# Designing a nanobody against 5-hydroxyisourate hydrolase

The target, bacterial 5-hydroxyisourate hydrolase: MKRLTTHVLDTAKGKPGSNIKIELYSLQNGRELIKTLTTNSDGRTDEPLLEGDAFNHGQWELVFHVGNYFSETQNTDATMPFLDEIPLRFSISSDAHYHVPLLVSPWSYSTYRGS

The starting nanobody, numbered sequentially along its chain: QVQLVESGGGLVQAGGSLRLSCAASGNIRKILAAGWYRQTPGSQRELVATIWLQSTAIAGNTNYVDSVKGRFTISGDNAKNTVYLQMSSLKPEDTAVYYCNLVALLEESPDAYFYWGQGTQVTVSS

Predicted starting complex, target first:
């Protein structure tokens, strides 16, 4: 089933990244905020970022707000965190499941397409 | 089902060396990242070292807590589904239970999961 999903994994603590705000932007006509979700206790969202008629081909951007998460859980600098907003820009070019997770620590991050 | 087995712990004199291994079994397609953690009684588990394993050629993808820099080296081998912690110049304050943690992709799953070992004791005597 065609959909966009994500998963936040805290590689510094070795556990899911919970209570992290995620914003989804469409880049088709400028940069337009489409959806805002927060990760649950498993580091996932309770609903897909895109599904059904909202799932469209084009360029998209996920923005993960990790600064407050790290300051609250790992005592990093809340005022000027090294990583605060992490943007991931990607393209959807087929009717498929796109799983785009974030593996993140206070000092680095990585993503991959899981599907 | 994935299971992790740590080994290589034990009793060692200060200044000595140990090599910890964390071998994963099960239907693992690829280990993406790993870490070693340690815990003493009454304390929270603390990070020791992390490594990105998505590229075997990238030596700069490690991070260490300050107290072990220059003494400990984390490494991994995706062909063997195994992660290592080489510990040298050991000090009594390194005494702890050491745990490995893996972020791994399973076969035929788009998702990655965390897996924890059950721990191995390291005791450094003076």

All structures and binding changes here are computed predictions, not experimental observations.

## 1. Q54I/A112W

The starting design is our baseline. Its Q54, in CDR2, hydrogen-bonds to target S110, and the backbone of its A112, in CDR3, bonds to target Y112. Would Q54I/A112W hurt the binder's grip?

Yes, predicted binding weakens sharply, and no reliable complex emerges. Isoleucine cannot make glutamine's hydrogen bond, and tryptophan may be too large for alanine's place. Either could be responsible.

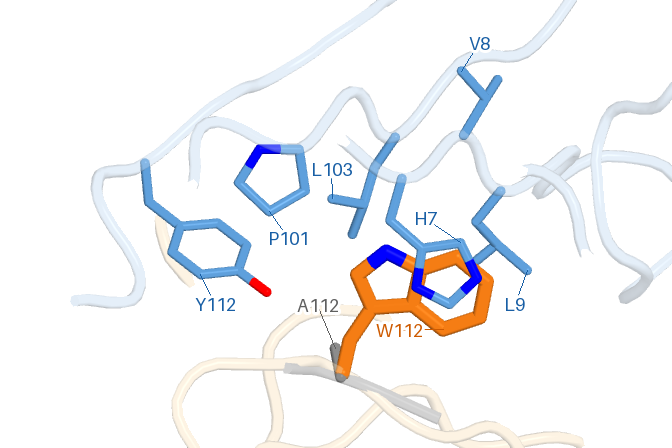
A112W near target H7, L9, L103 and Y112, with the old side chain gray, the new one orange and target residues blue. Each close-up shows one of several predicted models, with close polar atoms joined by dashes; the text goes by what most predictions agree on, which may be fewer bonds.

## 2. R29K/N101I

Binder R29, in CDR1, has no lasting target contact, while N101, in CDR3, grazes target G14. Is R29K/N101I predicted to bind more tightly than the baseline?

No, modelled binding is weaker, and the binder's placement is uncertain. The original contacts are too sparse to explain this loss.

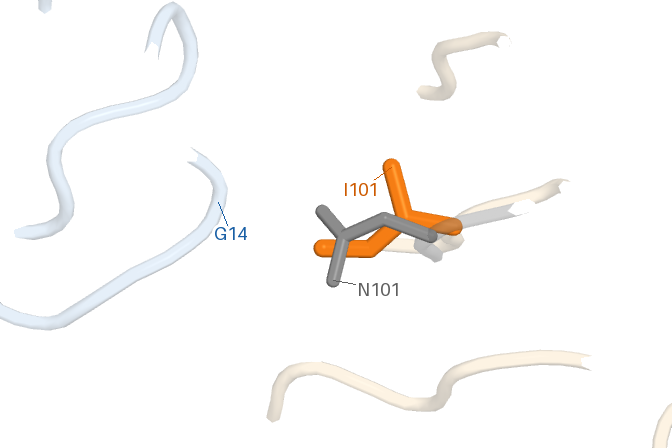
N101I beside target G14.

## 3. P110E/A112Y

In CDR3, binder P110 rests against G114 and S115 at the target's C-terminus, and A112 makes its backbone bond to target Y112. Does P110E/A112Y send predicted binding up, down or nowhere?

Far down, with no convincing docked structure. Position 112 again receives an aromatic ring, so crowding is plausible, but the new charge at 110 could also be costly.

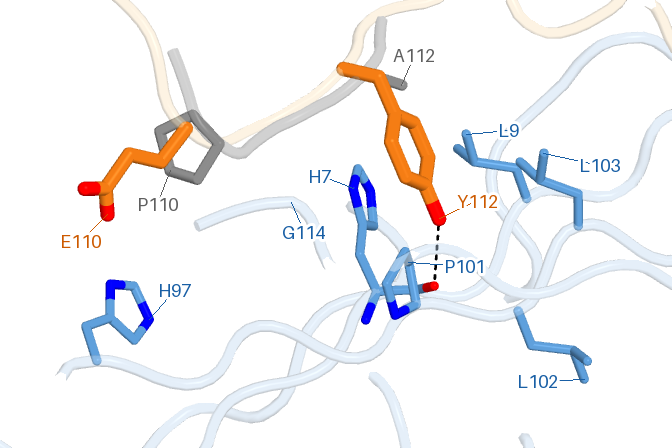
A112Y and P110E near target H7, L9, H97, L103 and G114.

## 4. L32G/S109I

Binder L32, in CDR1, packs against target L103 and Y112, while S109, in CDR3, only brushes target G114. What happens to binding with L32G/S109I?

It is predicted to fall steeply, and the pose becomes unreliable. Glycine removes a hydrophobic contact and may loosen CDR1, though S109I could share the blame.

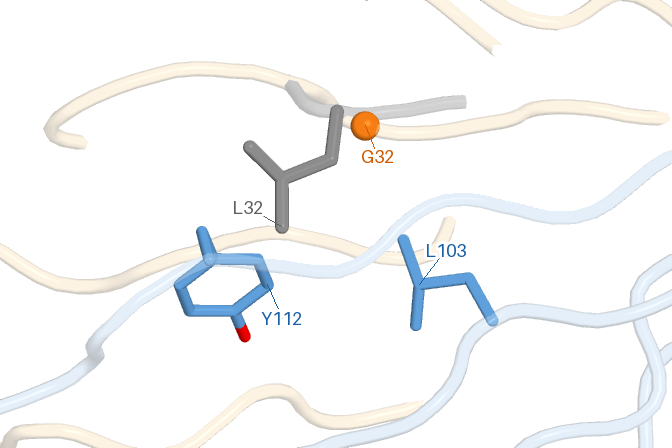
L32G beside target L103 and Y112.

## 5. P110H/F114D

Binder P110 meets the target's tail, and F114, also in CDR3, lies across target L9, D10, G14, K15 and P16. If the baseline acquires P110H/F114D, which way does binding move?

Sharply downward, by prediction, with no dependable pose. Aspartate replaces a broad nonpolar ring with a negative charge near target D10, a likely penalty that we cannot separate from the histidine's effect.

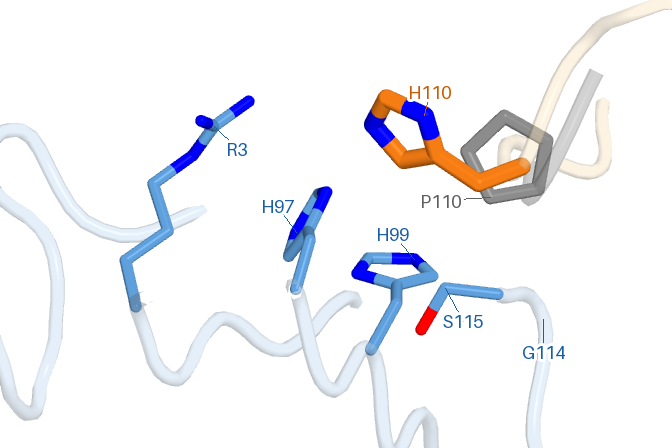
P110H near target H97, H99, G114 and S115.

## 6. L105I/D111N

In CDR3, binder L105 leans on target Y112. D111 hydrogen-bonds to target H7 and H99 and forms a salt bridge with R44. Does L105I/D111N make a better, worse or equivalent binder?

About equivalent, as computed. I105 still reaches target Y112, while N111 gives up the histidine contacts and holds target R44 through a hydrogen bond. A negative charge at 111 appears dispensable here. We keep the baseline.

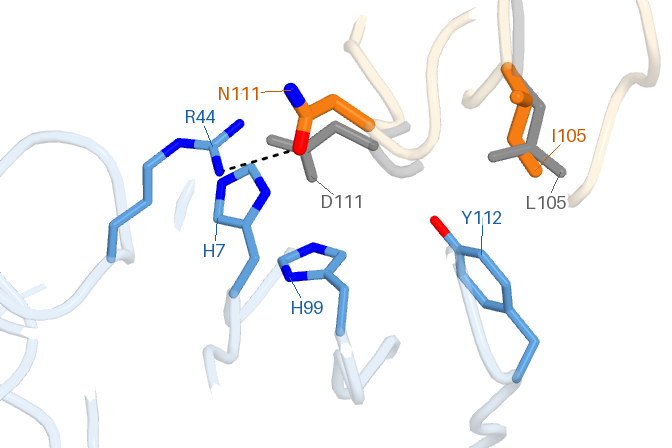
D111N and L105I with target H7, R44, H99 and Y112.

## 7. Q54D/D111H

Binder Q54 bonds to target S110, and D111 engages target H7, R44 and H99. Would Q54D/D111H loosen the binder's hold?

No, binding is expected to hold steady. D54 preserves the bond to target S110, H111 hydrogen-bonds to and packs against target R44 and H99, and binder V103 picks up target L103. Both sites seem to accept other polar side chains, but the baseline stays.

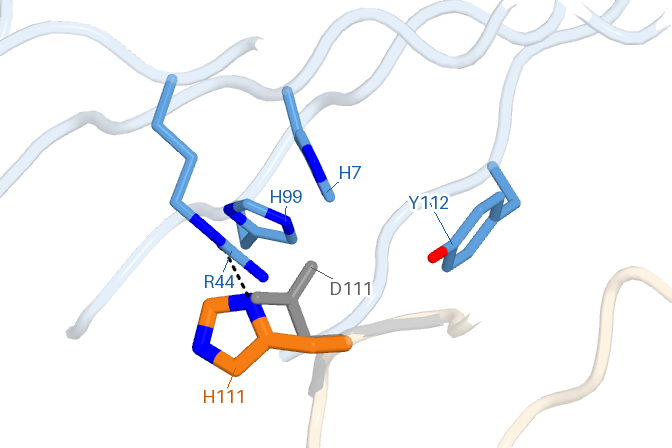
D111H among target H7, R44, H99 and Y112.

## 8. L105Y/F114S

Binder L105 contacts target Y112, and F114 covers the target's turn between L9 and P16. Does L105Y/F114S bind more tightly than the baseline?

No, predicted binding is far weaker, without a credible pose. Serine probably leaves much of the phenyl ring's footprint bare, and tyrosine may also be too bulky at 105.

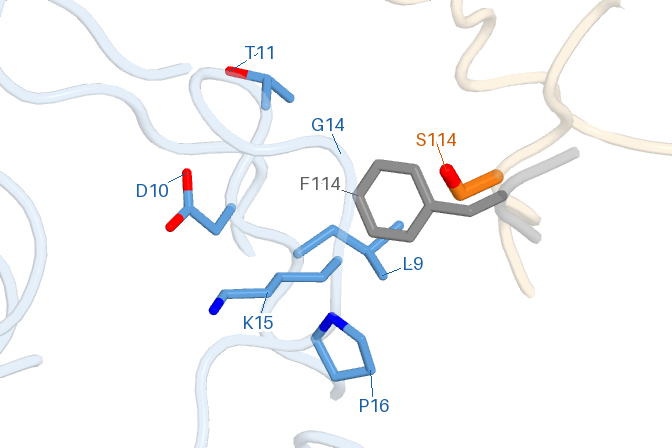
F114S against target L9, D10, G14, K15 and P16.

## 9. N101H/P110A

Binder N101 lightly touches target G14, and P110 sits on target G114 and S115. Up, down or flat: where is binding after N101H/P110A?

Down by a wide margin in the prediction, which settles on no trustworthy arrangement. Alanine offers less packing surface than proline, and histidine may crowd position 101, but neither is tested alone.

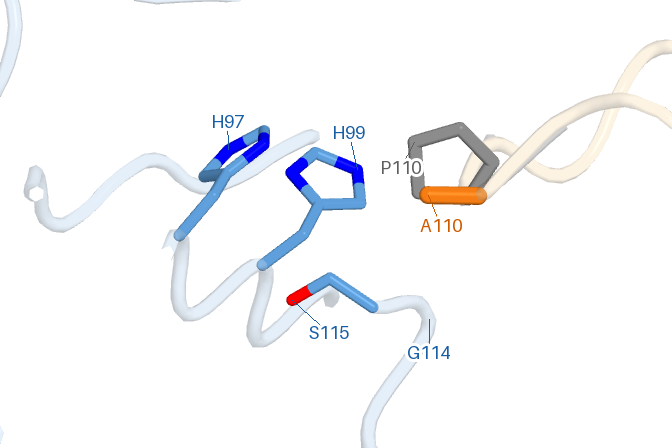
P110A near target H97, H99, G114 and S115.

## 10. P110A/F114D

Binder P110 packs against the target's tail, and F114 against the turn around target G14. What becomes of binding when P110A and F114D come together?

It is expected to drop heavily, again with no reliable pose. Each substitution has already appeared in a poor mutant. Together they strip nonpolar surface from both sites, which likely leaves CDR3 badly anchored.

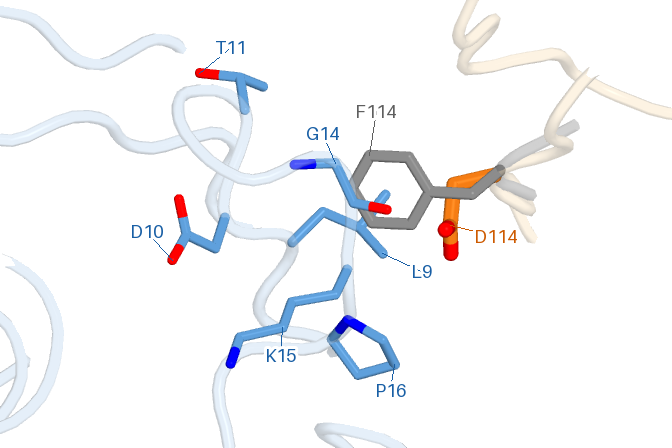
F114D against target L9, D10, G14, K15 and P16.

## 11. Q54T/F114Y

Binder Q54 reaches target S110, while the ring of F114 rests on the target's turn. Suppose the baseline takes on Q54T/F114Y: which direction does binding go?

Steeply downward, the calculation suggests, and the docking is uncertain. Both substitutions look mild, yet the turn may have no room for tyrosine's hydroxyl, or threonine may be poorly shaped to bond to target S110.

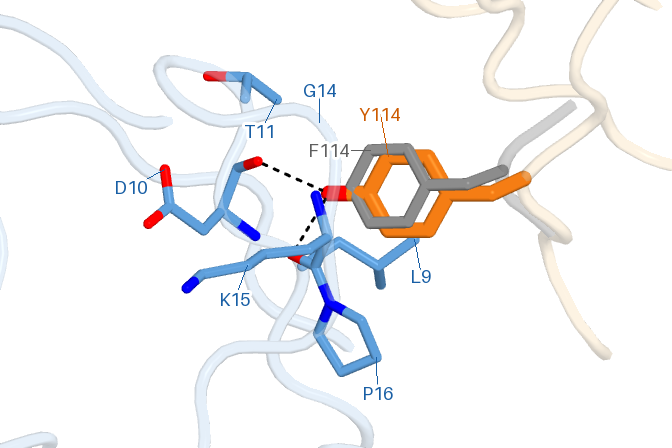
F114Y against target L9, D10, G14, K15 and P16.

## 12. D111L/F114R

Binder D111 has polar partners in target H7, R44 and H99, and F114 packs from target L9 to P16. Is D111L/F114R better, worse or equivalent?

Much worse, as modelled, with no well-defined complex. Leucine's side chain cannot hydrogen-bond, and arginine brings positive charge toward target K15. Every replacement of F114 has accompanied a large predicted loss, though always alongside another substitution.

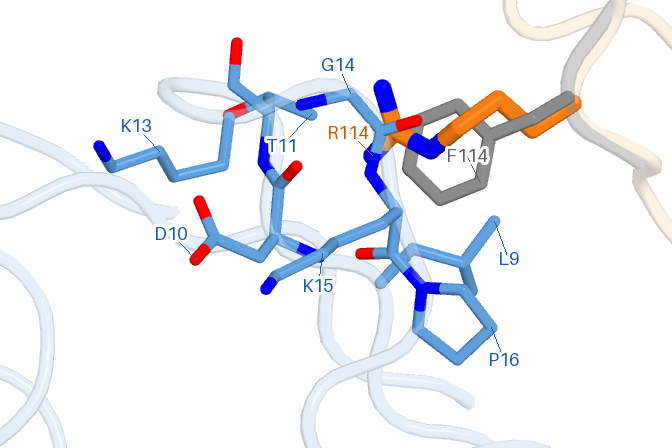
F114R, laid onto the baseline's pose, near target L9, D10, K13, G14, K15 and P16.

## 13. W52M/Y113V

Binder W52, in CDR2, packs against target T11, L103, S108, Y109 and S110, and hydrogen-bonds to S108. Y113, in CDR3, skims target R44. Would W52M/Y113V hurt the binder's grip?

No, predicted binding improves, and this mutant becomes the baseline. M52 retains only target T11 and L103, while V113 just brushes target L9 and R44. These contacts do not explain the gain, although shedding bulky rings might let the loops settle more comfortably.

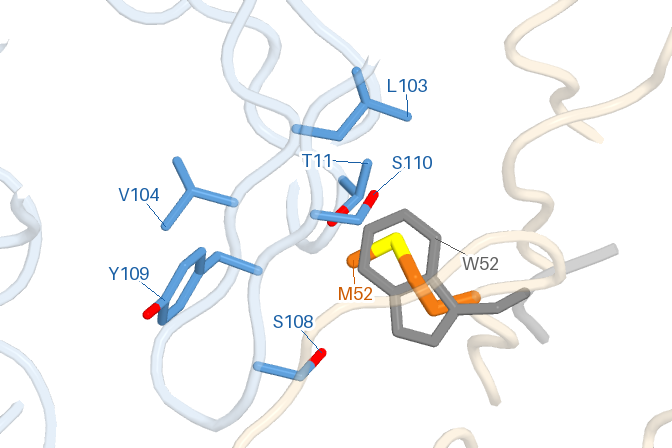
W52M near target T11, L103, S108, Y109 and S110.

## 14. V103L/P110I

In this baseline, binder V103, in CDR3, makes only glancing contact with target L9, T11 and L103. Binder P110 packs against target H99, G114 and S115. Does V103L/P110I bind more tightly?

Yes, it is predicted to, and both substitutions are carried forward. Binder L103 packs against target L9 and L103, and I110 extends to target H97 while keeping proline's partners. Binder N101 now packs against target G14 and D111 against target H7 and H99, though binder L105 leaves target Y112. The larger aliphatic side chains probably fill space better, and proline's rigidity is evidently not required.

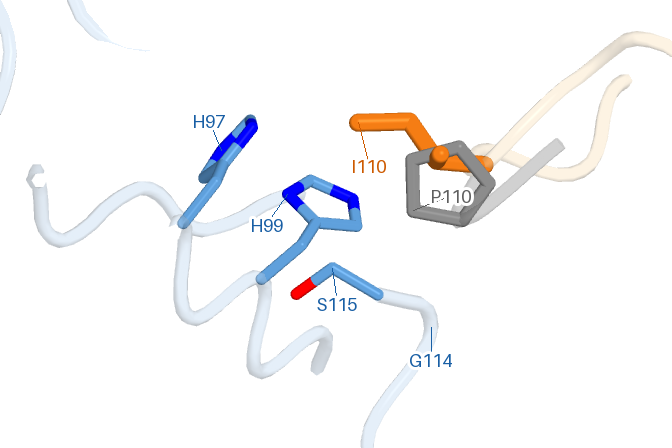
P110I among target H97, H99, G114 and S115.

## 15. L103I/I110N

Binder L103 now rests on target L9 and L103, and I110 spans target H97, H99, G114 and S115. With L103I/I110N, is binding up, down or flat?

Far down, according to the prediction. Binder I103 trades target L103 for T11. N110 stays on the target's tail and bonds to the backbone of G114, but loses both histidines. Binder D111 stops packing against target H7, and F114 shifts from target D10 and T11 toward P16. The new hydrogen bond apparently cannot make up for the lost packing.

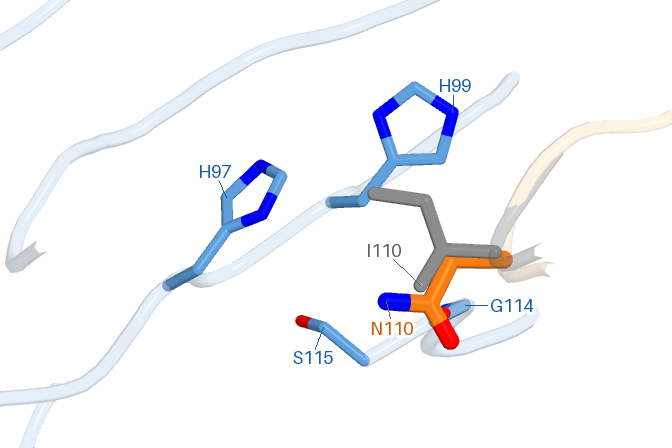
I110N near target H97, H99, G114 and S115.

## 16. I110L/D111V

Binder I110 lies between the target's tail and its H97 and H99, while D111 bonds to target H7, H99 and R44. What happens to binding with I110L/D111V?

It is predicted to fall. L110 only grazes target Y112 and G114, and V111 scarcely reaches target R44. Asparagine and histidine were tolerated at 111, so losing polarity probably matters more than losing charge. Leucine's different branching may also fit poorly at 110.

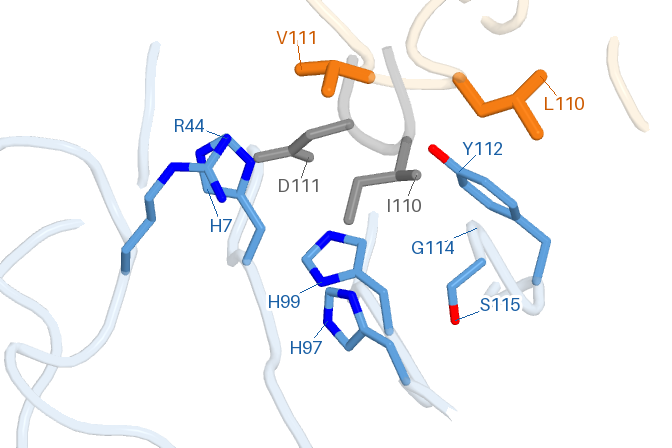
I110L and D111V near target H7, R44, H97, H99, G114 and S115.

## 17. T56N/V113R

Neither binder T56, in CDR2, nor V113 has a persistent target contact in the baseline. If we introduce T56N/V113R, which way does binding move?

Probably nowhere: the prediction stays about flat. Neither new side chain engages the target, which likely explains the tolerance. The baseline is retained.

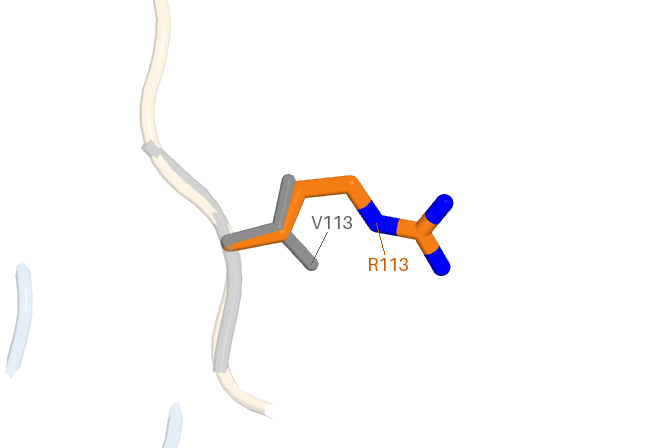
V113R, with no target residue close enough to be drawn.

## What this target wants from a binder

The best design is mutant 14, carrying W52M/V103L/P110I/Y113V. It is predicted to bind far better than the start, with moderate confidence in its interface.

Its sequence: QVQLVESGGGLVQAGGSLRLSCAASGNIRKILAAGWYRQTPGSQRELVATIMLQSTAIAGNTNYVDSVKGRFTISGDNAKNTVYLQMSSLKPEDTAVYYCNLLALLEESIDAVFYWGQGTQVTVSS

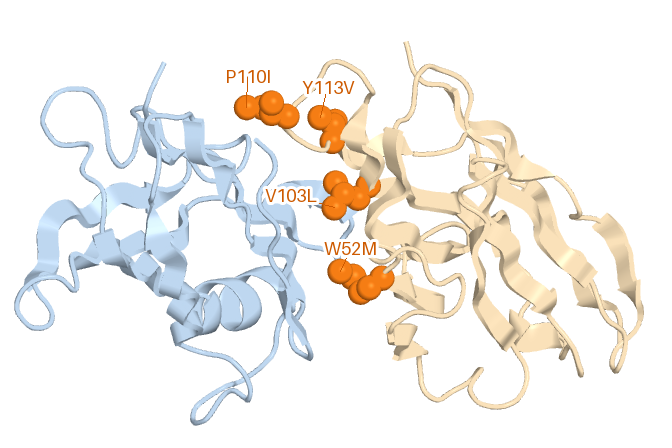
The final complex, with the target pale blue, the binder pale orange and side chains that differ from the start as orange spheres.

The predictions favor an interface led by CDR3, with closely fitted nonpolar side chains around a polar one. The binder's F114 covers the target's turn, L103 meets target L9 and L103, and I110 reaches from target H97 and H99 to the tail. Position 111 suits a hydrogen-bonding side chain facing target H7, R44 and H99, with aspartate, asparagine and histidine all tolerated.

Elsewhere, the favored binder has L32 on target Y112, methionine at 52 against target T11 and L103, and glutamine or aspartate at 54 bonding to target S110. Its framework contributes too, although these positions were never varied: Y37 and W116 bond to the backbone of target A12 and G14, respectively, while L47 and N63 pack against target W107.

The predictions argue against replacing F114 or N101, putting aromatic rings at 112 or nonpolar side chains at 111, shrinking L32, and making 110 small or polar. Even swapping leucine and isoleucine at 103 or 110 accompanied predicted losses, so shape may matter as much as hydrophobicity. Because the substitutions all came in pairs, these preferences for individual positions remain inferences.